# Designing a minibinder against pyruvate synthase

This site on pyruvate synthase poses a mixed chemical problem. It presents a strand with backbone groups available for hydrogen bonding, exposed aromatic side chains, and charges of both signs. A binder must cover the nonpolar surface without burying polar groups unpaired.

Target sequence: MASLQEIRWHGRGGQGAWTASELLAKAAIQEGKYIQSFPEFGPERMGAPMRAFTRISDEPINLHCSIYTPDIVGVLDPTLLKTVSVADGLAEDGILVINTRETPVKLRKQINLDGRKLWTVPATDIAAKILGRPITSTAMLGAVARASGIIDLKSLEKAVRKRFSVKLAEKNIAVIREAYKEAKSE

Starting binder, 94 residues: SKEVKLSPEDMAELQRLLNGEEPDPDVVVKIDPDIEETVEVSFTNPKTGAKRVINHKVEQPINLRKMAKLLSRLARKYNLHIIFFTQLRDKPKN

The two are predicted to dock like this:
């Protein structure tokens, strides 16, 4: 019935929130979905908090506005938790996925989720181990796929192969798979 | 009635990035002939109400890192809210 899924990504400029949104959209098109992908920029300082958005639907999307009530929120930079209301507007049955080493139980004490689902993934550690760089967008996608089921891993892998060289794509696929495995819920 | 006006230099840089003229060496994306990608870049000055929309059909991959840097600079320079709206869909097979 309701086929629209709305995802909001939080990061700092250059940390890959836009890339995560675009890769998710590219993966969803492999599944025959309609998609929208869009970052948002405002008149703030360099390195300020940045948001990106993804819509995925079984039907054409006629919306032309920002996402105010996301079903899923991905947080690429946990330092944003103190300064940004990352769960603002998250649906009552929504899912929050956060890049952190902390467990969901400990983290829930720091943020008010009112029973919404919380997942954590050590995305920075996984990316550093496998890529040699703290580029977390593909790890976050693995965790979001695990937590939400919004996208198949095979679709993510196809999108990654189309984006990167063979060698870099193989490493990013390993990152996606490891993050999918290591994502934790309560 | 009010229109956001960018300097000729800023407009030229935006157009070069939209055309894919500064590719990301880490990205080897080829345009998928079965997928149409379109971009709408929306500018709004919240103090004056000035607006501008640029529509673009993507024929070469856009360097997202350089584009994000540019759009962040333009947002600060001109006091703008900017949305870079990408839409993807399968092309008809006929």
């Amino acid at each position: 019935m309701a086929s629209l899924q709305e995802i909001r990504w939080h990061g700092r400029g250059g940390q890959g929130a836009w890339t995560a949104s675009e890769l998710l959209a590219k993966a969803a098109i492999q599944e025959g979905k309609y998609i929208q992908s869009f970052p948002e920029f405002g008149p703030e300082r360099m390195g300020a908090p940045m948001r990106a958005f993804t819509r995925i639907s079984d039907e054409p999307i006629n919306l032309h506005c920002s996402i105010y009530t996301p079903d899923i929120v991905g947080v690429l930079d946990p330092t944003l938790l103190k300064t940004v209301s990352v769960a603002d507007g998250l649906a009552e049955d929504g899912i929050l996925v956060i890049n952190t080493r902390e467990t969901p139980v400990k983290l829930r004490k720091q943020i008010n989720l009112d029973g919404r689902k919380l997942w954590t993934v050590p995305a920075t550690d996984i990316a550093a181990k496998i890529l040699g760089r703290p580029i977390t967008s593909t790890a976050m996608l693995g965790a979001v796929a695990r937590a939400s089921g919004i996208i198949d891993l095979k679709s993510l892998e196809k999108a990654v192969r189309k984006r990167f060289s063979v060698k870099l794509a193989e490493k990013n696929i390993a990152v996606i798979r490891e993050a999918y495995k290591e994502a934790k819920s309560e | 009635s009010k229109e956001v006006k960018l300097s000729p230099e800023d407009m030229a840089e935006l157009q070069r990035l939209l055309n894919g003229e500064e590719p990301d060496p880490d990205v080897v994306v080829k345009i998928d002939p079965d997928i149409e990608e379109t971009v709408e870049v929306s500018f709004t000055n919240p103090k004056t109400g000035a607006k501008r929309v640029i529509n673009h059909k993507v024929e070469q991959p856009i360097n997202l890192r350089k584009m994000a840097k540019l759009l962040s600079r333009l947002a600060r320079k001109y006091n703008l809210h900017i949305i870079f709206f990408t839409q993807l869909r399968d092309k008809p097979k006929n």

None of these binders has been made or assayed; all structures and binding effects are computed. Substitutions are always in the binder, and the residues they contact belong to the target. Each variant is built on the running best, initially the starting design.

1. L64T replaces a helix 2 leucine lying against target W18 and E22. The prediction for L64T is that binding is up, and it is carried forward. Threonine keeps W18, while binder E37 no longer sits near the like charge of target E22. That relief may help, although other contacts shift too.

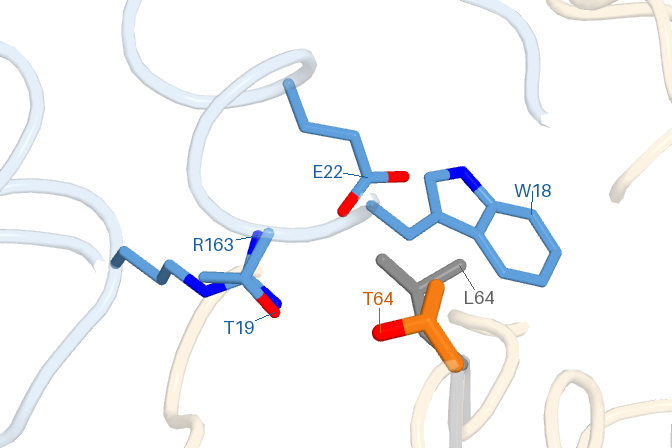
L64T beside target W18, T19, E22 and R163, with the old side chain gray, the new one orange and target residues blue. Only one of the repeated predictions is pictured each time, with dashes for its possible hydrogen bonds; the text counts only contacts that most of the models share.

2. D26M+L88P changes a loop aspartate salt-bridged to target R133 and a strand 3 leucine grazing K26 and I29. Of the two designs, the better predicted binder is the running best, by far. The variant cannot be placed reliably on the target. Proline, lacking a backbone NH, may disrupt the strand, and methionine cannot form the salt bridge.

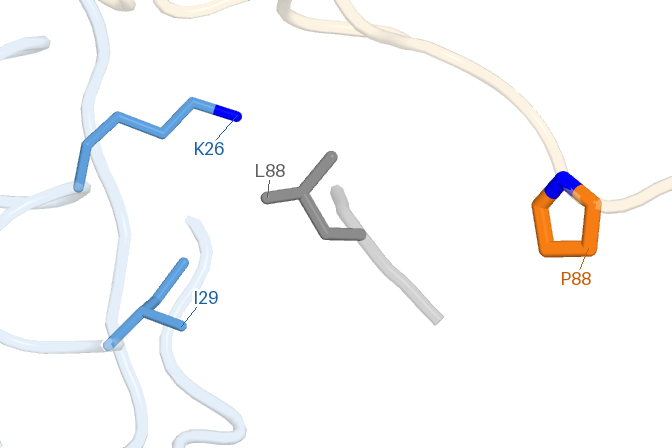
L88P overlaid on the earlier design's pose, near target K26 and I29.

3. V29E+I83V alters a loop valine touching target R163 and a strand 3 isoleucine against target F38 and E40. The computed consequence is that binding improves, so both are kept. Binder V83 retains those contacts, while E29 forms a salt bridge with target K26 and a backbone hydrogen bond with R163. These polar links plausibly contribute, though neither substitution is tested alone.

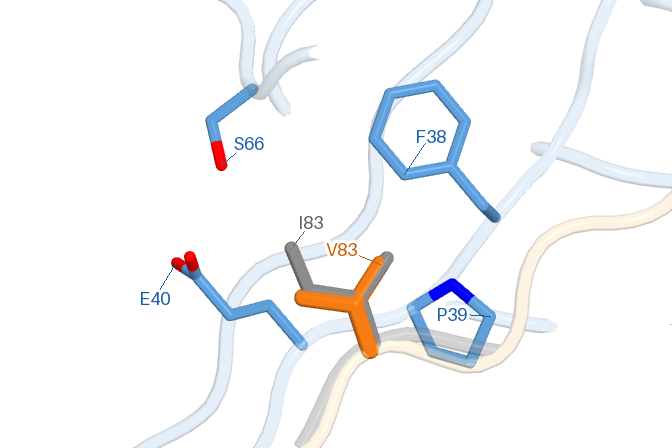
I83V beside target F38, P39, E40 and S66.

4. F84D replaces a strand 3 phenylalanine that rests on target W18 and P39 and pairs with the P39 backbone. What this does to predicted binding is reduce it sharply. Aspartate keeps the same partners, so the likely cost is burying a charge where an aromatic ring covered nonpolar surface.

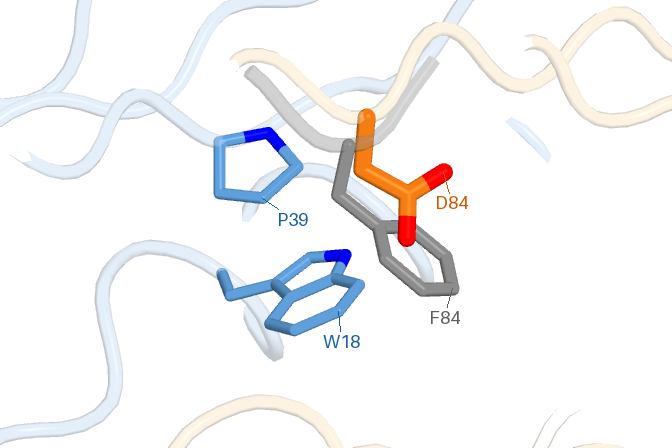
F84D beside target W18 and P39.

5. D26E+E40R+V83I+D90P changes the aspartate paired with target R133, the valine on target F38 and E40, and two strand residues, 40 and 90, without lasting contacts. The prediction is that binding is up, and all four are kept. Binder R40 reaches target H64, P90 covers I29 and Y34, I83 stays on F38, and E26 only brushes R133 in this model. The wider footprint may explain the gain.

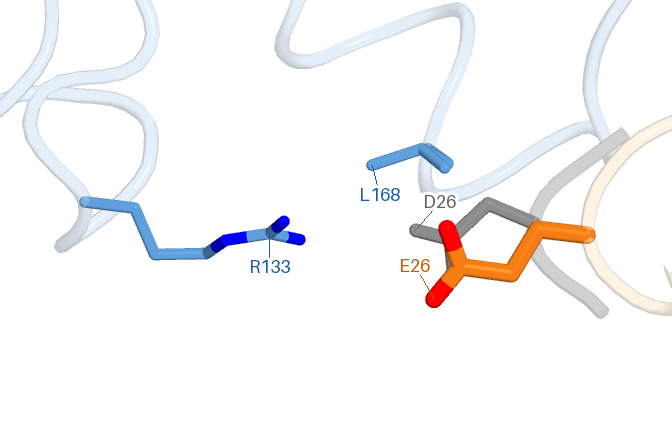
D26E beside target R133 and L168.

6. A68L+I82R alters a helix 2 alanine facing target W18 and F41 and a strand 3 isoleucine paired with the F41 backbone. Of the two designs, the running best is expected to bind better. Binder L68 keeps both neighbors, but R82 loses the backbone hydrogen bond, and M67 and A75 lose their target contacts. Added bulk may displace both helix and strand.

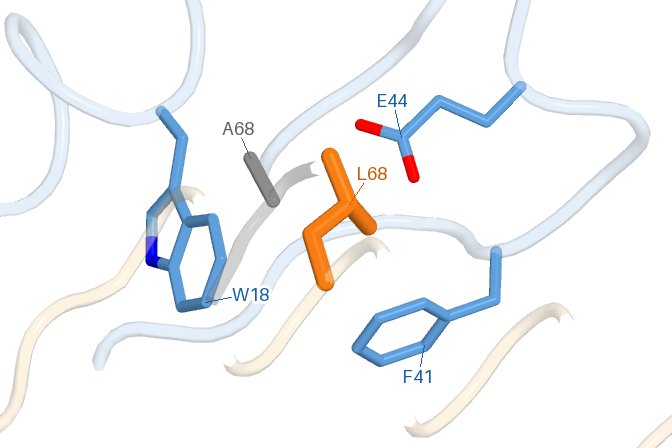
A68L beside target W18, F41 and E44.

7. I35M+L71K+A75P+F85M changes a strand 1 contact with target I29, two helix 2 contacts with F41, and a strand 3 contact with F38, H64 and C65. In the model, binding worsens greatly. Binder M35 keeps I29 and M85 meets Q36, F38 and H64, but K71 brings a charge against target W18 and F41, and P75 loses F41. That charge and a proline within the helix are the likeliest causes.

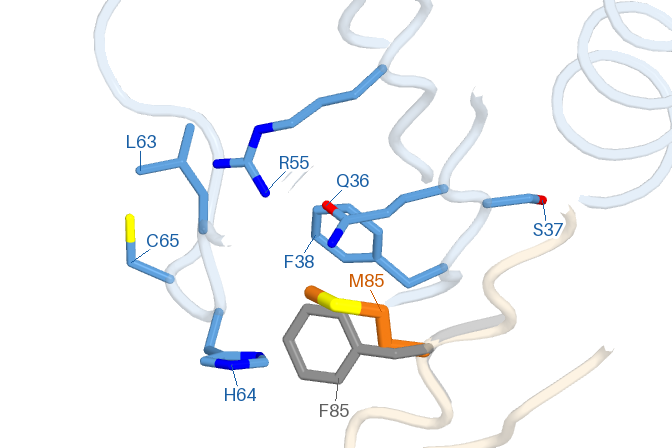
F85M near target Q36, F38, H64 and C65.

8. E29D+I83E changes the glutamate bridging to target K26 and the isoleucine on F38. Relative to the running best, the variant reduces predicted binding. Binder D29 lacks the salt bridge here, and E83 sits near target E40, suggesting lost attraction compounded by repulsion.

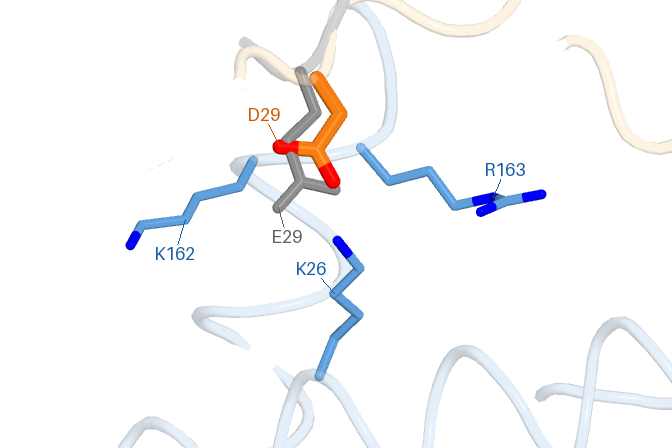
E29D beside target K26, K162 and R163.

9. R65E+R76T+L80D+I83K replaces helix 2 arginines near target R133 and P43, a loop leucine skimming F41 to P43, and the isoleucine on F38. The prediction is that binding is about flat, so the running best stays. Binder E65 removes a like-charge pairing, T76 and D80 make only glancing contact, and K83 trades F38 for a salt bridge with target E40. Gains and losses may cancel.

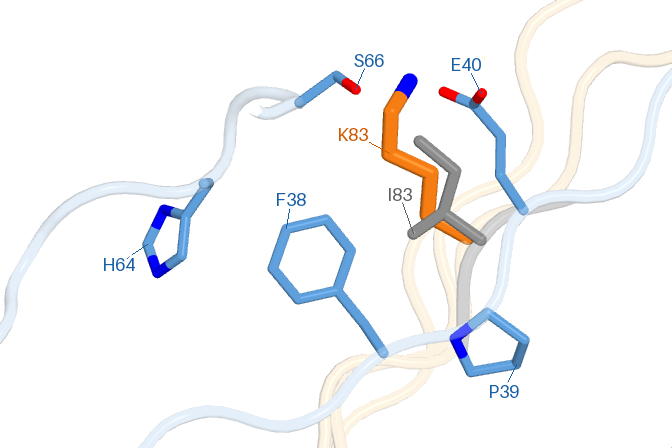
I83K near target F38, E40 and S66.

10. E29R+A75F changes the glutamate held by target K26 and K162 and the alanine against F41 and G42. Of the two designs, the running best is much the better predicted binder. Binder R29 loses its contacts, plausibly repelled by the lysines. F75 spreads onto target P43 and M46 while binder R76 leaves P43, which suggests crowding.

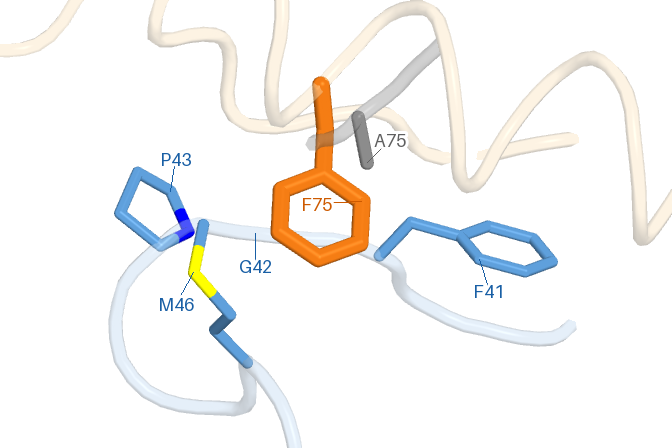
A75F beside target F41, G42, P43 and M46.

11. F85T replaces the strand 3 ring spanning target F38, H64 and C65. The computed consequence is that binding worsens. Threonine reaches only F38, and binder T86 no longer nestles against target S37. The shorter side chain probably leaves this patch underfilled.

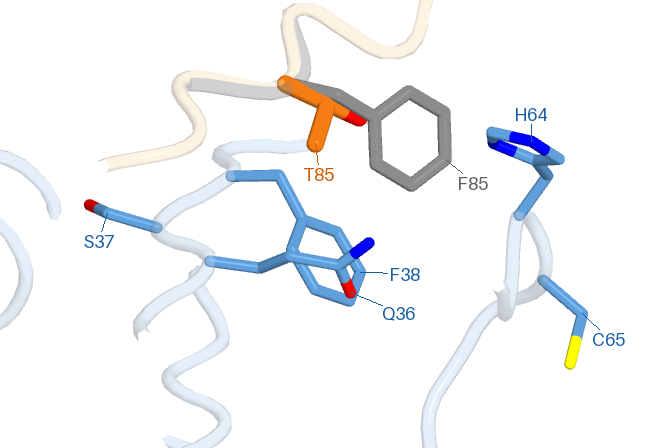
F85T near target S37, F38, H64 and C65.

12. F85A trims the same ring, on target F38, H64 and C65, back to a methyl group. What it does to modelled binding is reduce it. The losses match those with threonine, pointing to insufficient reach more than to threonine's polarity.

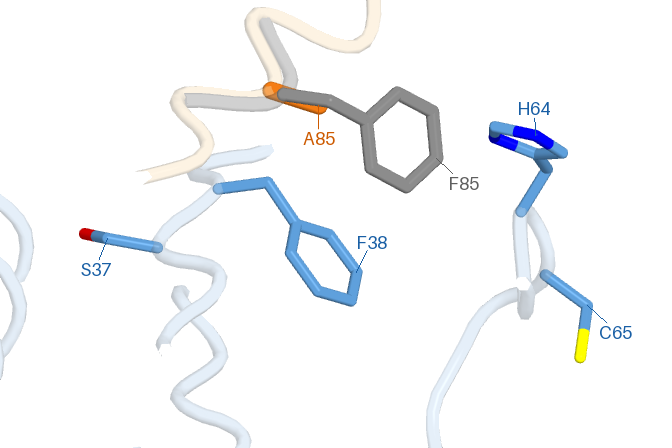
F85A beside target S37, F38, H64 and C65.

13. F85M+Q87S changes that phenylalanine and a nearby glutamine hydrogen-bonded to target Q36 and the I61 backbone. The prediction is that binding is up, and both are carried forward. Binder M85 spans target Q36, F38 and H64, while S87 only grazes I35 and Q36. Long, flexible methionine may use room that serine frees, but their contributions are not separated.

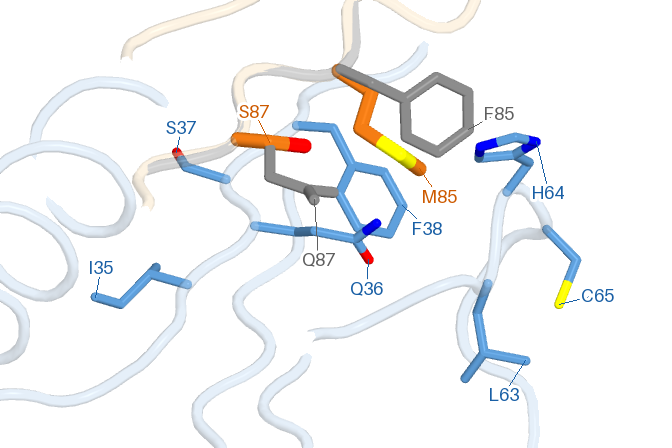
F85M+Q87S near target I35, Q36, F38 and H64.

14. T64Y+A68E alters the helix 2 threonine on target W18 and E22 and the alanine on W18 and F41. Of the two designs, neither is clearly the better predicted binder, and the running best stays. Binder Y64 keeps both partners, while E68 adds target M50 and a hydrogen bond to the G14 backbone. That bond may just repay the cost of partly burying a carboxylate.

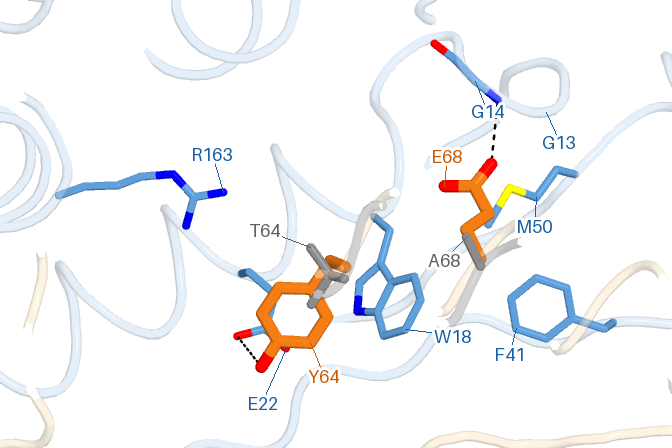
T64Y+A68E near target G14, W18, E22, F41 and M50.

15. T64F+A68W+M85I+R89V changes the same helix pair on target W18, the methionine on Q36, F38 and H64, and a strand 3 arginine contacting Y34 and the I61 backbone. In the model, binding worsens greatly. Most contacts persist and binder W68 adds target G13 and M50, though V89 loses the I61 hydrogen bond. The contacts alone do not explain so large a drop.

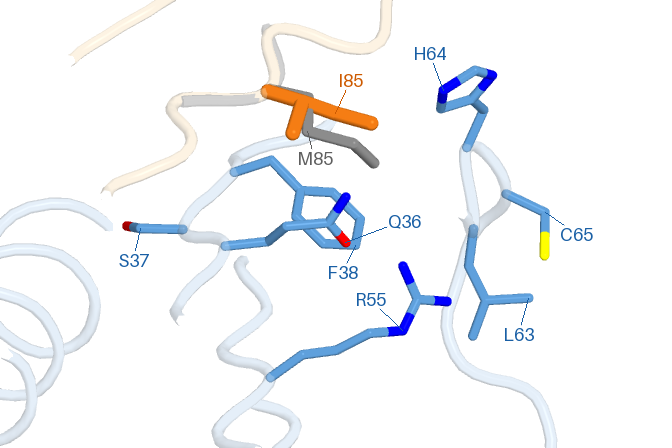
M85I near target Q36, F38 and H64.

16. M67E+A75Y replaces a helix 2 methionine on target W18 and the alanine on F41 and G42. Relative to the running best, the variant lowers expected binding. Binder E67 lies near target E22, Y75 shifts from F41 toward P43, and F84 loses W18 and its backbone bond to P39. Repulsion and bulk may together loosen the central strand.

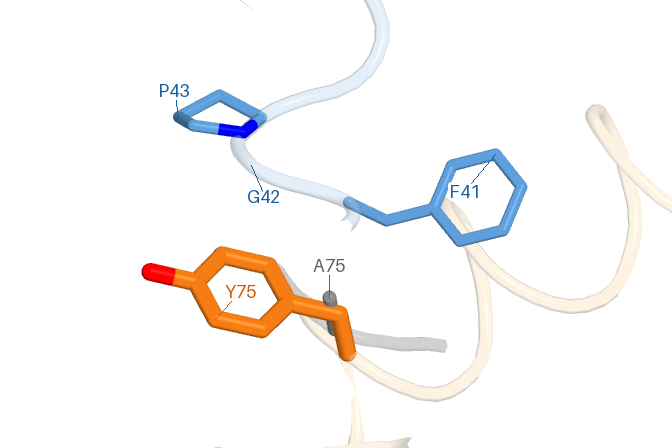
A75Y beside target F41, G42 and P43.

17. E26L+V27D+E29D+A75V changes loop residues contacting target R133, R163 and K26, respectively, and the alanine on F41 and G42. The prediction is that binding is about flat, so none is kept. Binder L26 loses its salt bridge, D27 gains one with target R163, D29 this time holds K26, and V75 adds P43. One ion pair seems to compensate for another.

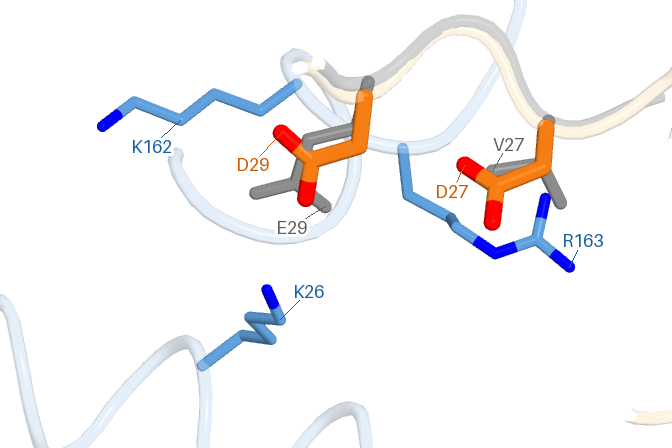
V27D+E29D beside target K26, K162 and R163.

18. E37P+L71F+L80V+L88F alters a strand 1 glutamate paired with target K26, two leucines at or near F41, and the leucine against A25, K26, I29 and I35. Of the two designs, the better predicted binder is the running best. The three leucine replacements keep their partners, but binder P37 loses the salt bridge and R89 its bond to target I61. Those losses, or strand distortion by proline, may be responsible.

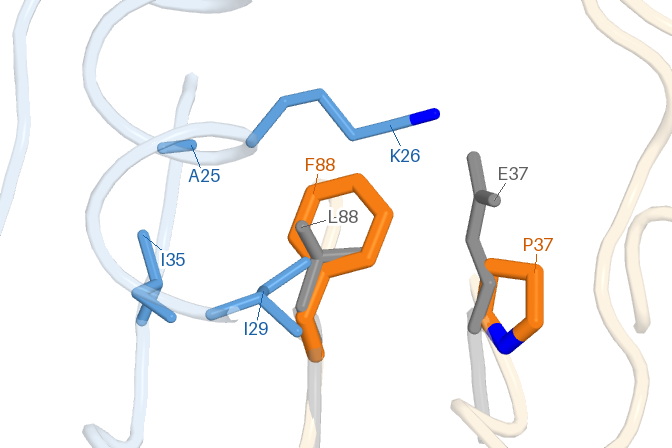
E37P+L88F beside target A25, K26, I29 and I35.

The best design overall is variant 13, predicted to bind far better than the start and modelled with a confident interface. It carries D26E+V29E+E40R+L64T+F85M+Q87S+D90P, position 83 having returned to isoleucine.

Final sequence: SKEVKLSPEDMAELQRLLNGEEPDPEVVEKIDPDIEETVRVSFTNPKTGAKRVINHKVEQPINTRKMAKLLSRLARKYNLHIIFMTSLRPKPKN

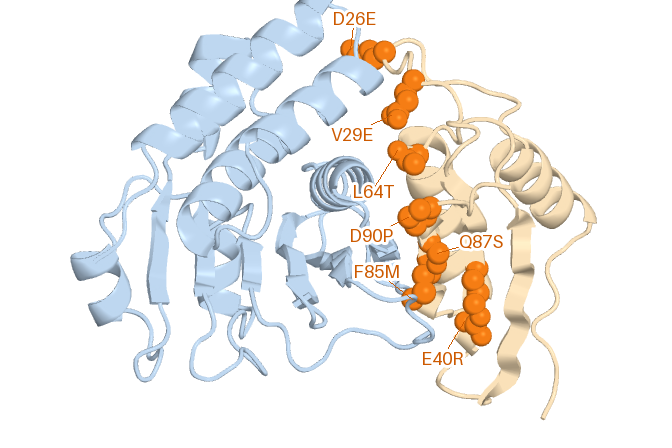
The final complex, with the target pale blue, the binder pale orange and side chains that differ from the start as orange spheres.

The predictions favor a binder whose strand 3 pairs with the target's backbone, joining binder positions 82, 84, 86 and 88 to target F41, P39, S37 and I35. Nonpolar side chains accompany this pairing: isoleucine at 82, isoleucine or valine at 83, phenylalanine at 84 against target W18, and leucine at 88. Position 85 needs enough reach to span target F38 and H64, and does best as methionine alongside serine at 87.

On helix 2, the favored face over target W18 and F41 has threonine at 64, nonpolar residues at 67 and 71, alanine at 68 and a small residue at 75. Around the edge, acidic binder residues at 26, 29 and 37 meet target R133 and K26, while binder R40 and P90 extend the footprint.

The clearest things to avoid are an acidic residue at 84 and a short side chain at 85, each tested alone. Combined substitutions also argue, less firmly, against aromatic bulk at 68 or 75, positive charge at 29, 71 or 82, acids beside target E22 or E40, and proline at 37, 75 or 88.